The target was a bacterial SRPBCC family protein.

Target sequence: MSRTVTLAIELEAAEDAIFDLLRDPRNIPRWAPNFADAVDPEPGASKYLAVKAGQAFALRVVVEPKVRSVDYLREIAPGREGGAFLRVLPRPGGGSVVVMTIPTPPGGDPESARRVLRDELDRLATL

Starting minibinder sequence: SEEKKRKEIEEFAKYLKEELGPDDIKDPNLREKVKKYATAYFPFKSKEELEEYADKIVEILKEQ

The predicted pose of the binder on its target:
Amino acid sequence: MSRTVTLAIELEAAEDAIFDLLRDPRNIPRWAPNFADAVDPEPGASKYLAVKAGQAFALRVVVEPKVRSVDYLREIAPGREGGAFLRVLPRPGGGSVVVMTIPTPPGGDPESARRVLRDELDRLATL
Amino acid sequence: SEEKKRKEIEEFAKYLKEELGPDDIKDPNLREKVKKYATAYFPFKSKEELEEYADKIVEILKEQ
């Protein structure tokens, strides 16, 4: 049983435009409301407070501009971070490809996770 | 279904048993930590379901 889901979507938008949108986690509620309903900055670089289902959690965003990757990290076990991992790639002929990987829940339905991820990427494409 | 829910709870508790040590089980904040970990893996579930999951997972963690 796979422990992750990875999907990709092709977009007309330029790489830097999508990357700038993704690197700002305050945009997350616009395209991925299942991940967070609200995201606010906290003191410290790359630190945010996110809220989902009435529960606040610390969100750390790791950005690598040279390869246009963005990690949305939260505590998943004592001393361990995980979450969503994104990469923006060039599309031959113009535009971008966004690749996103999320974990699947132990004992959960990976097809439900895949459907959520597809919906999120589709929303991203319409921003 | 209730059967699917029971399986998810049991499998997630099994997962957490491998990640947690005896000091974690004794932590008075155990329930809130379990709820946080479950929310990271089941963000699509309602608040009410996550409360139920946290309660039942903690019950399993404390049985042994």
């Amino acid at each position: 049983m796979s422990r992750t889901v990875t999907l990709a979507i092709e977009l007309e938008a330029a790489e830097d435009a999508i990357f700038d949108l993704l690197r700002d986690p305050r945009n997350i509620p616009r395209w991925a409301p299942n991940f967070a309903d609200a995201v606010d900055p906290e003191p410290g670089a790359s630190k945010y407070l996110a809220v989902k289902a009435g529960q606040a959690f610390a969100l750390r965003v790791v950005v690598e501009p040279k390869v246009r990757s963005v990690d949305y990290l939260r505590e998943i076990a004592p001393g361990r971070e995980g979450g969503a991992f994104l990469r923006v790639l060039p599309r031959p002929g113009g535009g971008s490809v966004v690749v996103m990987t999320i974990p699947t829940p132990p004992g959960g339905d990976p097809e439900s996770a895949r459907r959520v991820l597809r919906d999120e990427l589709d929303r991203l494409a319409t921003l | 279904s209730e059967e699917k829910k029971r399986k998810e709870i049991e499998e997630f508790a099994k997962y957490l048993k491998e990640e947690l040590g005896p000091d974690d089980i004794k932590d008075p904040n155990l329930r809130e930590k379990v709820k946080k970990y479950a929310t990271a893996y089941f963000p699509f579930k309602s608040k009410e379901e996550l409360e139920e999951y946290a309660d039942k997972i903690v019950e399993i963690l404390k049985e042994q």

All structures and effects on binding described here are computed predictions, not measured results.

The first variant changed the binder's E to K at position 19, Y to E at position 37 and F to M at position 42. In the parent, initially the starting design, E19 touched target A77 and formed a salt bridge with R80, Y37 lay along target residues E75 to P78, and F42 met target P105. With these changes in place, the binder was predicted to fall far short of the parent. No reliable binding mode emerged. Losing two aromatic rings was a plausible cause, though no change was isolated.

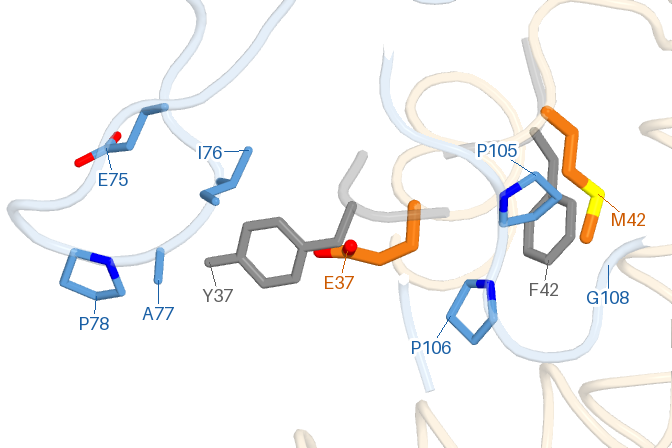
Y to E at position 37 and F to M at position 42 near target E75 to P78 and P105, with old side chains gray, new ones orange and target residues blue. Each close-up shows one of several predicted models, with close polar atoms joined by dashes; the discussion ignores those that don't recur across predictions.

A change of E to I at position 19 removed the acid paired with target R80. It seemed inconsequential for predicted binding. I19 only grazed target A77, while binder K4 gained a hydrogen bond to target S112. The salt bridge probably contributed little.

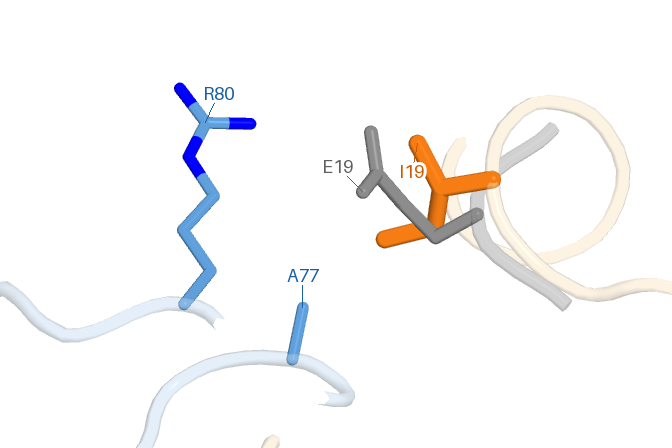
E to I at position 19, with target A77 and R80.

Next came E to D at position 19, F to Y at position 42 and L to M at position 50. E19 had contacted target A77 and R80, F42 target P105, and L50, faintly, target A53. The target was expected to find this variant a far looser partner. It could not be placed with confidence, so contacts did not explain the cost of these conservative changes.

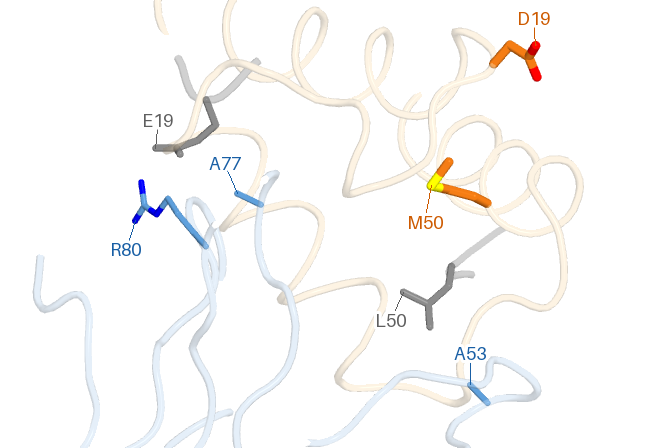
E to D at position 19 and L to M at position 50, overlaid on the parent's pose near target A53, A77 and R80.

Another variant combined E to G at position 19, K to Y at position 35 and A to F at position 40. The old residues touched target A77 and R80, Q55, and R74, respectively. With these changes, the modelled binder roughly matched the parent. G19 brushed target P78, Y35 stayed against target Q55, and F40 reached target F57 as well as R74. Gains may have offset losses, which included binder T39's hydrogen bond to target Q55.

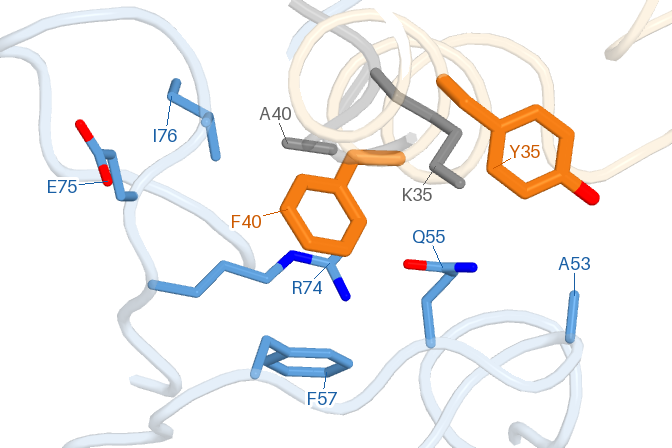
A to F at position 40 and K to Y at position 35, near target Q55, F57 and R74.

A change of A to V at position 40 enlarged the side chain resting on target R74. It appeared unfavorable to predicted binding, and the binder's placement became uncertain. Size alone was an unlikely reason, since phenylalanine had been tolerated alongside other changes. Valine branches close to the backbone, which may have suited this helix poorly.

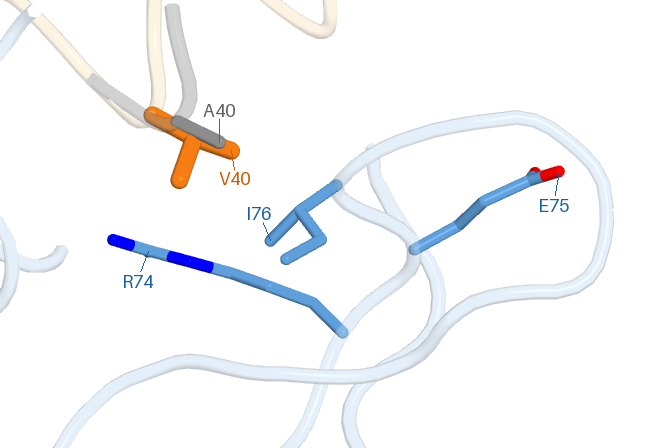
A to V at position 40, with target R74, E75 and I76.

A change of K to E at position 35 reversed the charge of a side chain lying against target Q55. The target was predicted to find this an essentially unchanged partner. E35 kept that contact and added a hydrogen bond, suggesting that the neutral amide accepted either charge beside it.

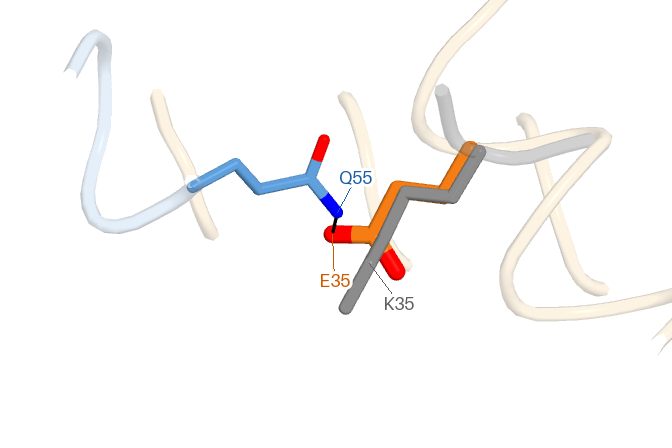
K to E at position 35, with target Q55.

The next variant carried E to Y at position 19, Y to R at position 37 and T to K at position 39. These replaced the partner of target R80, the ring along target E75 to P78, and the residue hydrogen-bonded to target Q55. So altered, the binder was computed to perform far below the parent. It had no dependable pose. Losing Y37 was a suspect, as in the first variant, but the other changes could have contributed.

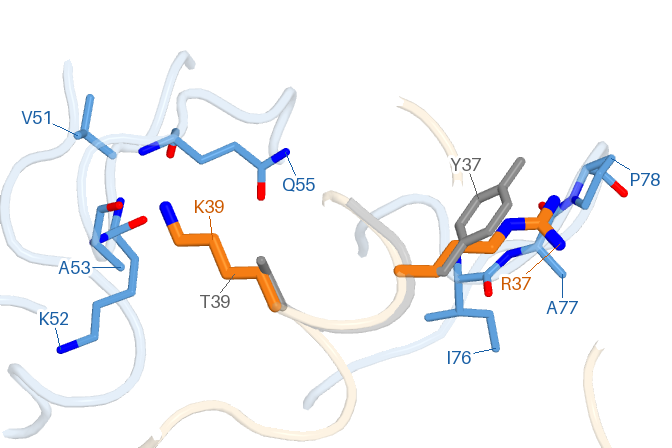
Y to R at position 37 and T to K at position 39, overlaid on the parent's pose near target K52, Q55 and I76 to P78.

A change of K to R at position 4, in the first helix, altered the residue that formed a salt bridge with target D109. It seemed to make little difference to modelled binding. R4 touched D109 without the salt bridge, and binder E11 gained contact with target P106. This ion pair, too, was probably dispensable.

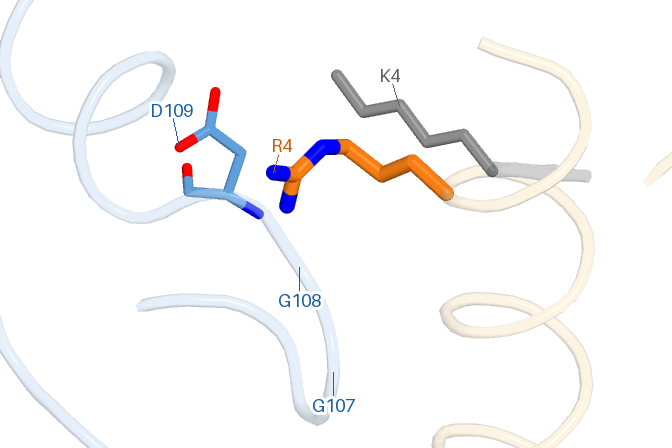
K to R at position 4, with target G107, G108 and D109.

A change of E to Q at position 32, in the second helix, neutralized a residue that only skimmed target Q55. The target was expected to hold this variant about as tightly as the parent. Q32 remained marginal, probably too peripheral to matter, although binder T39 lost its hydrogen bond to target Q55.

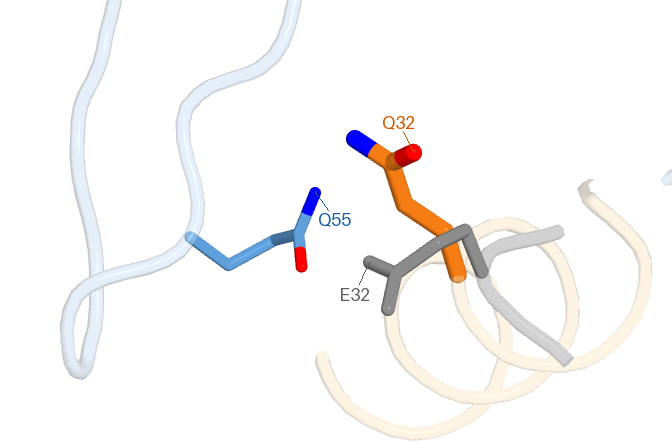
E to Q at position 32, with target Q55.

A change of L to I at position 50, in the third helix, reshaped a side chain in faint contact with target A53. With it in place, the binder was predicted to match the parent. I50 made no lasting contact, and binder K35 and T39 lost their interactions with target Q55, which suggested that those were worth little.

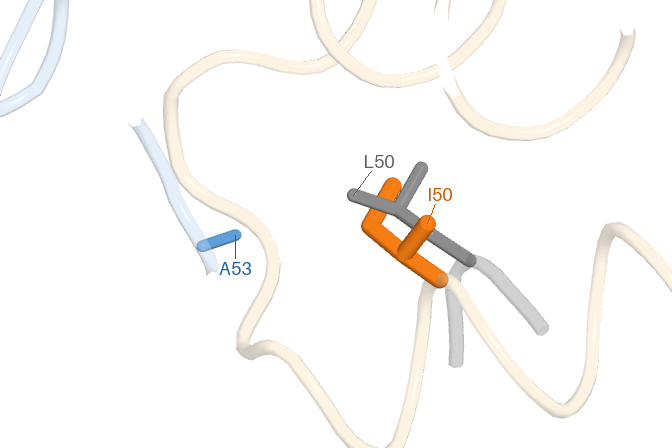
L to I at position 50, with target A53.

A change of P to N at position 43 replaced a loop residue that scarcely reached target N34 and K52. It appeared favorable to predicted binding, and this variant became the parent. N43 settled against target N34 and V116, while binder K36 and T39 gained backbone hydrogen bonds with target R74. Removing proline's rigid ring may have let the loop and the adjoining helix fit more closely.

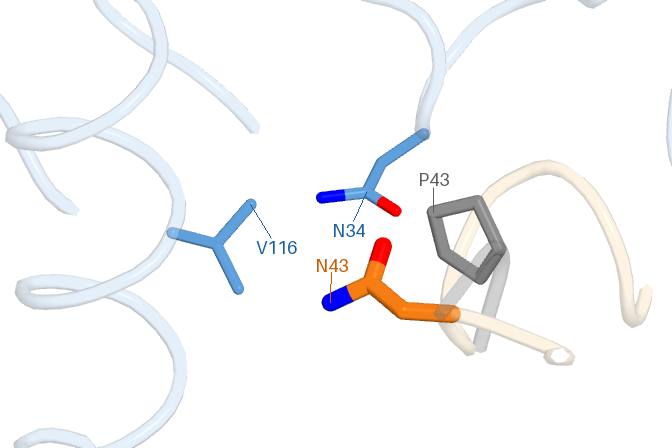
P to N at position 43, with target N34 and V116.

A change of T to N at position 39 followed. In the new parent, T39 touched target K52 and Q55 and hydrogen-bonded to target R74. The target was predicted to find this variant a much looser partner. No trustworthy pose was found. Perhaps asparagine gave up threonine's interactions without, in this background, establishing its own.

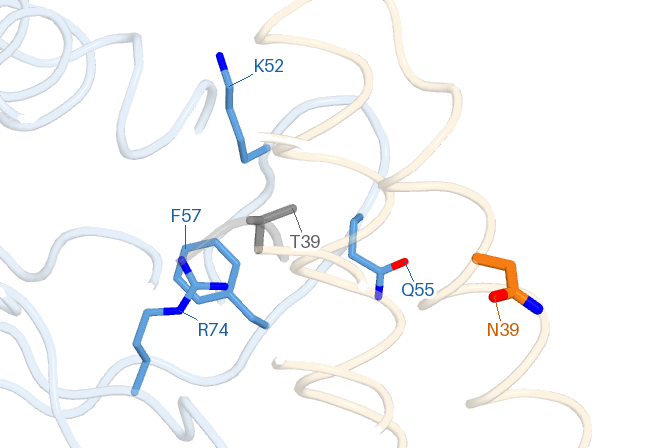
T to N at position 39, overlaid on the parent's pose near target K52, Q55, F57 and R74.

A change of Y to I at position 41, at the end of the second helix, replaced a ring lying against target I76 and P105. With isoleucine in place, the binder was predicted to underperform the parent by a wide margin. Its position on the target was unresolved. A shorter, branched side chain probably could not span those two nonpolar residues as the flat ring had.

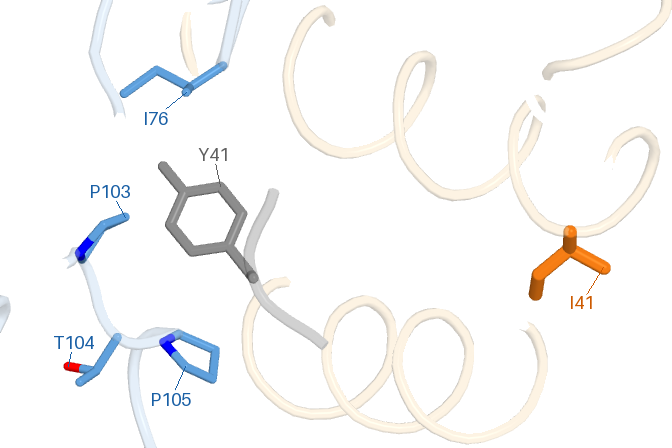
Y to I at position 41, overlaid on the parent's pose near target I76, P103 and P105.

Another variant combined E to N at position 8, K to I at position 35 and T to N at position 39. E8 had no stable contact in this parent, K35 leaned on target Q55, and T39 bonded to target R74. Together the changes seemed favorable to predicted binding, and all three passed into the parent. N8 hydrogen-bonded to the backbone of target G107, and I35 rested on target Q55. Binder N39, the F42 backbone and N43 all formed hydrogen bonds with target K52, while binder K36 exchanged its bond to target R74 for a salt bridge with E75. One or both companion changes apparently allowed N39, costly on its own, to join a new polar network, a reminder that a change's effect depends on its background.

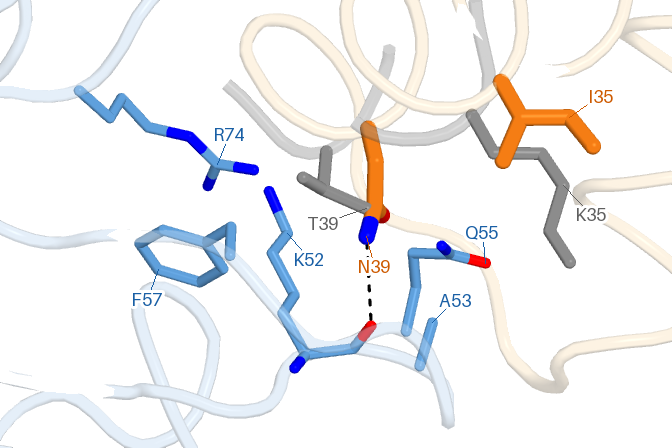
T to N at position 39 and K to I at position 35, near target K52, Q55 and R74.

A change of F to I at position 42 altered a loop residue that touched target P105 and bonded through its backbone to target K52. The target was expected to find this a far looser partner. No convincing binding mode remained. Isoleucine is also hydrophobic, so the loss probably reflected shape: it offered proline no flat face, and its branching may have disturbed the loop.

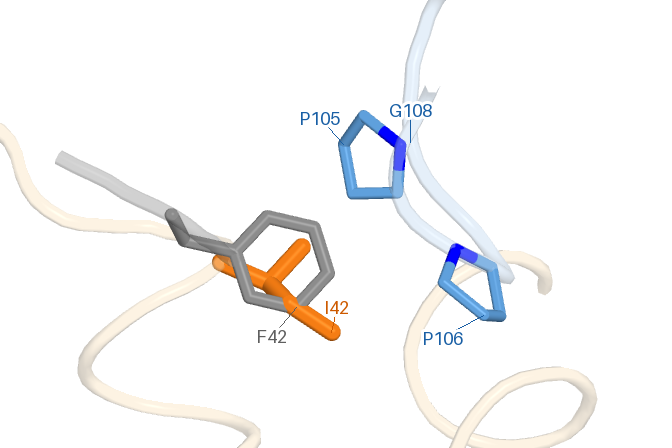
F to I at position 42, overlaid on the parent's pose near target P105, P106 and G108.

A change of P to V at position 22 replaced a loop residue with no consistent target contact. With valine in place, the binder was computed to outperform the parent, and the change was carried forward. V22 lay against target P78. In the first helix, F12 and Y15 gained contact with target P105, Y15 lost a hydrogen bond to target R80, and E11 took over N8's bond to the backbone of target G107. The added nonpolar contact and a freer loop may both have helped.

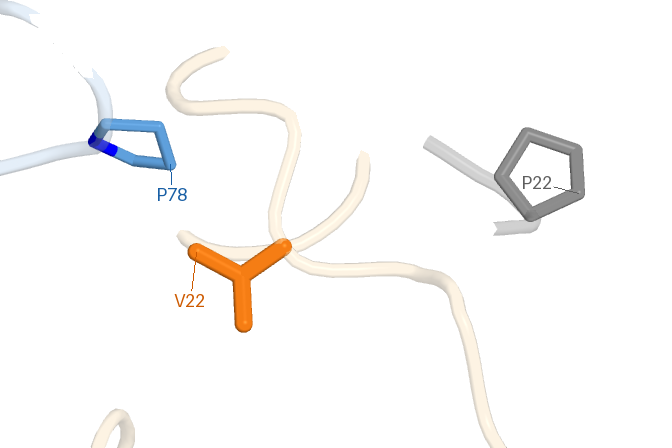
P to V at position 22 beside target P78, with the earlier binder overlaid on the new pose.

Next came A to L at position 40, Y to L at position 41 and L to F at position 50. A40 touched target R74 and I76, Y41 target I76, P103 and P105, and L50 now met target Q55. The combination appeared strongly unfavorable to predicted binding, and the binder could not be placed reliably. Losing Y41 was a likely cause, given the result with isoleucine there, though the two larger side chains could have added to the cost.

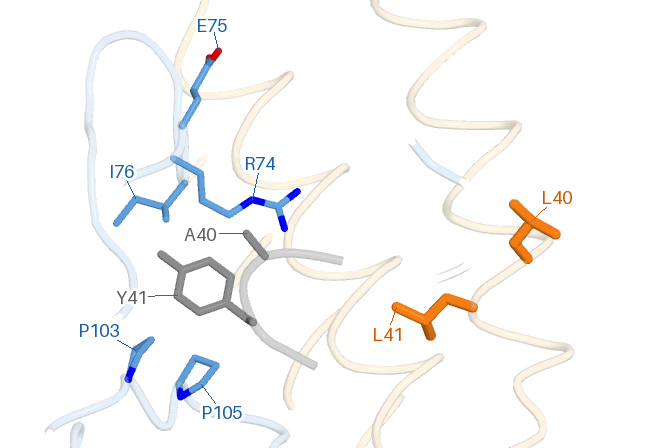
A to L at position 40 and Y to L at position 41, overlaid on the parent's pose near target R74, I76, P103 and P105.

Another variant carried E to K at position 11, F to Q at position 44 and L to F at position 50. E11 bonded to the backbone of target G107, loop residue F44 grazed target A53, and L50 rested on target Q55. The target was predicted to hold this variant much more loosely. With the pose uncertain, contacts offered no explanation. Lysine cannot accept a hydrogen bond as glutamate does, but the other changes might equally have upset the binder's own fold.

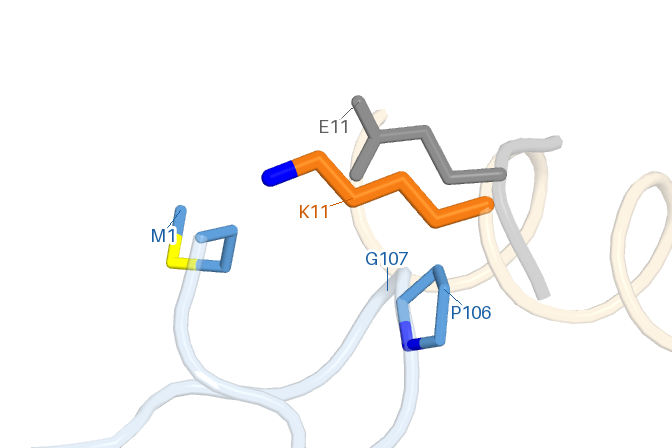
E to K at position 11, overlaid on the parent's pose near target M1, P106 and G107.

The next variant changed E to L at position 11, V to A at position 22 and Y to F at position 37. E11 bonded to target G107, V22 touched target P78, and Y37 lay along target E75 to P78 with a hydrogen bond to E75. With these changes, the modelled binder fell far below the parent. The pose moved: L11 met target A56, A22 and F37 made no lasting contact, and binder Y15, E19 and L20 lost their respective contacts with target P105, R3 and A77. Removing two hydrogen-bonding groups and trimming valine may together have unseated the binder.

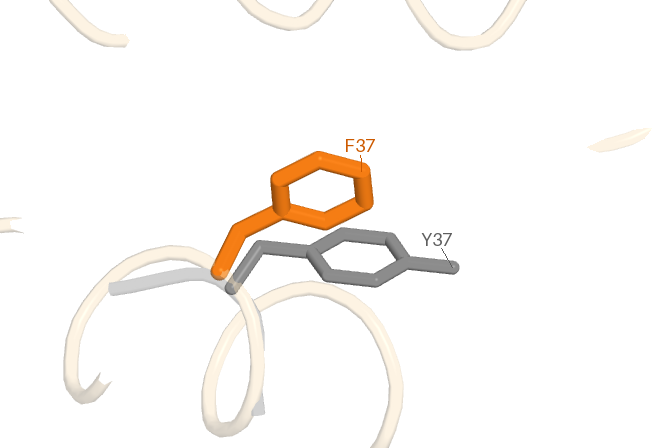
Y to F at position 37, with the parent overlaid on the new pose and no target residue near enough to be drawn.

The best design carried E to N at position 8, P to V at position 22, K to I at position 35, T to N at position 39 and P to N at position 43. It was predicted to bind far better than the starting design, with a confidently modelled interface.

Final minibinder sequence: SEEKKRKNIEEFAKYLKEELGVDDIKDPNLREKVIKYANAYFNFKSKEELEEYADKIVEILKEQ

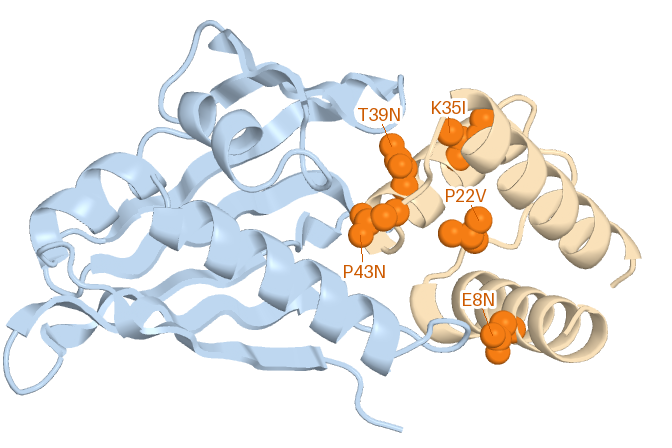
The final complex, with the target pale blue, the binder pale orange and side chains that differ from the start as orange spheres.

Against this target, the predictions favored aromatic rings at binder positions 37, 41 and 42, covering target E75 to P78, P103 and P105. Every variant that altered one fared far worse, though only positions 41 and 42 were tested alone. They also favored valine at position 22 against target P78, and asparagines at positions 39 and 43 bonding to target K52, with N39 helpful only in the company of N8 and I35. Positions 4, 19, 32 and 35 tolerated single changes in the starting design. The predictions argued against valine at position 40, asparagine alone at position 39 and, above all, trading the rings at positions 41 and 42 for aliphatic side chains.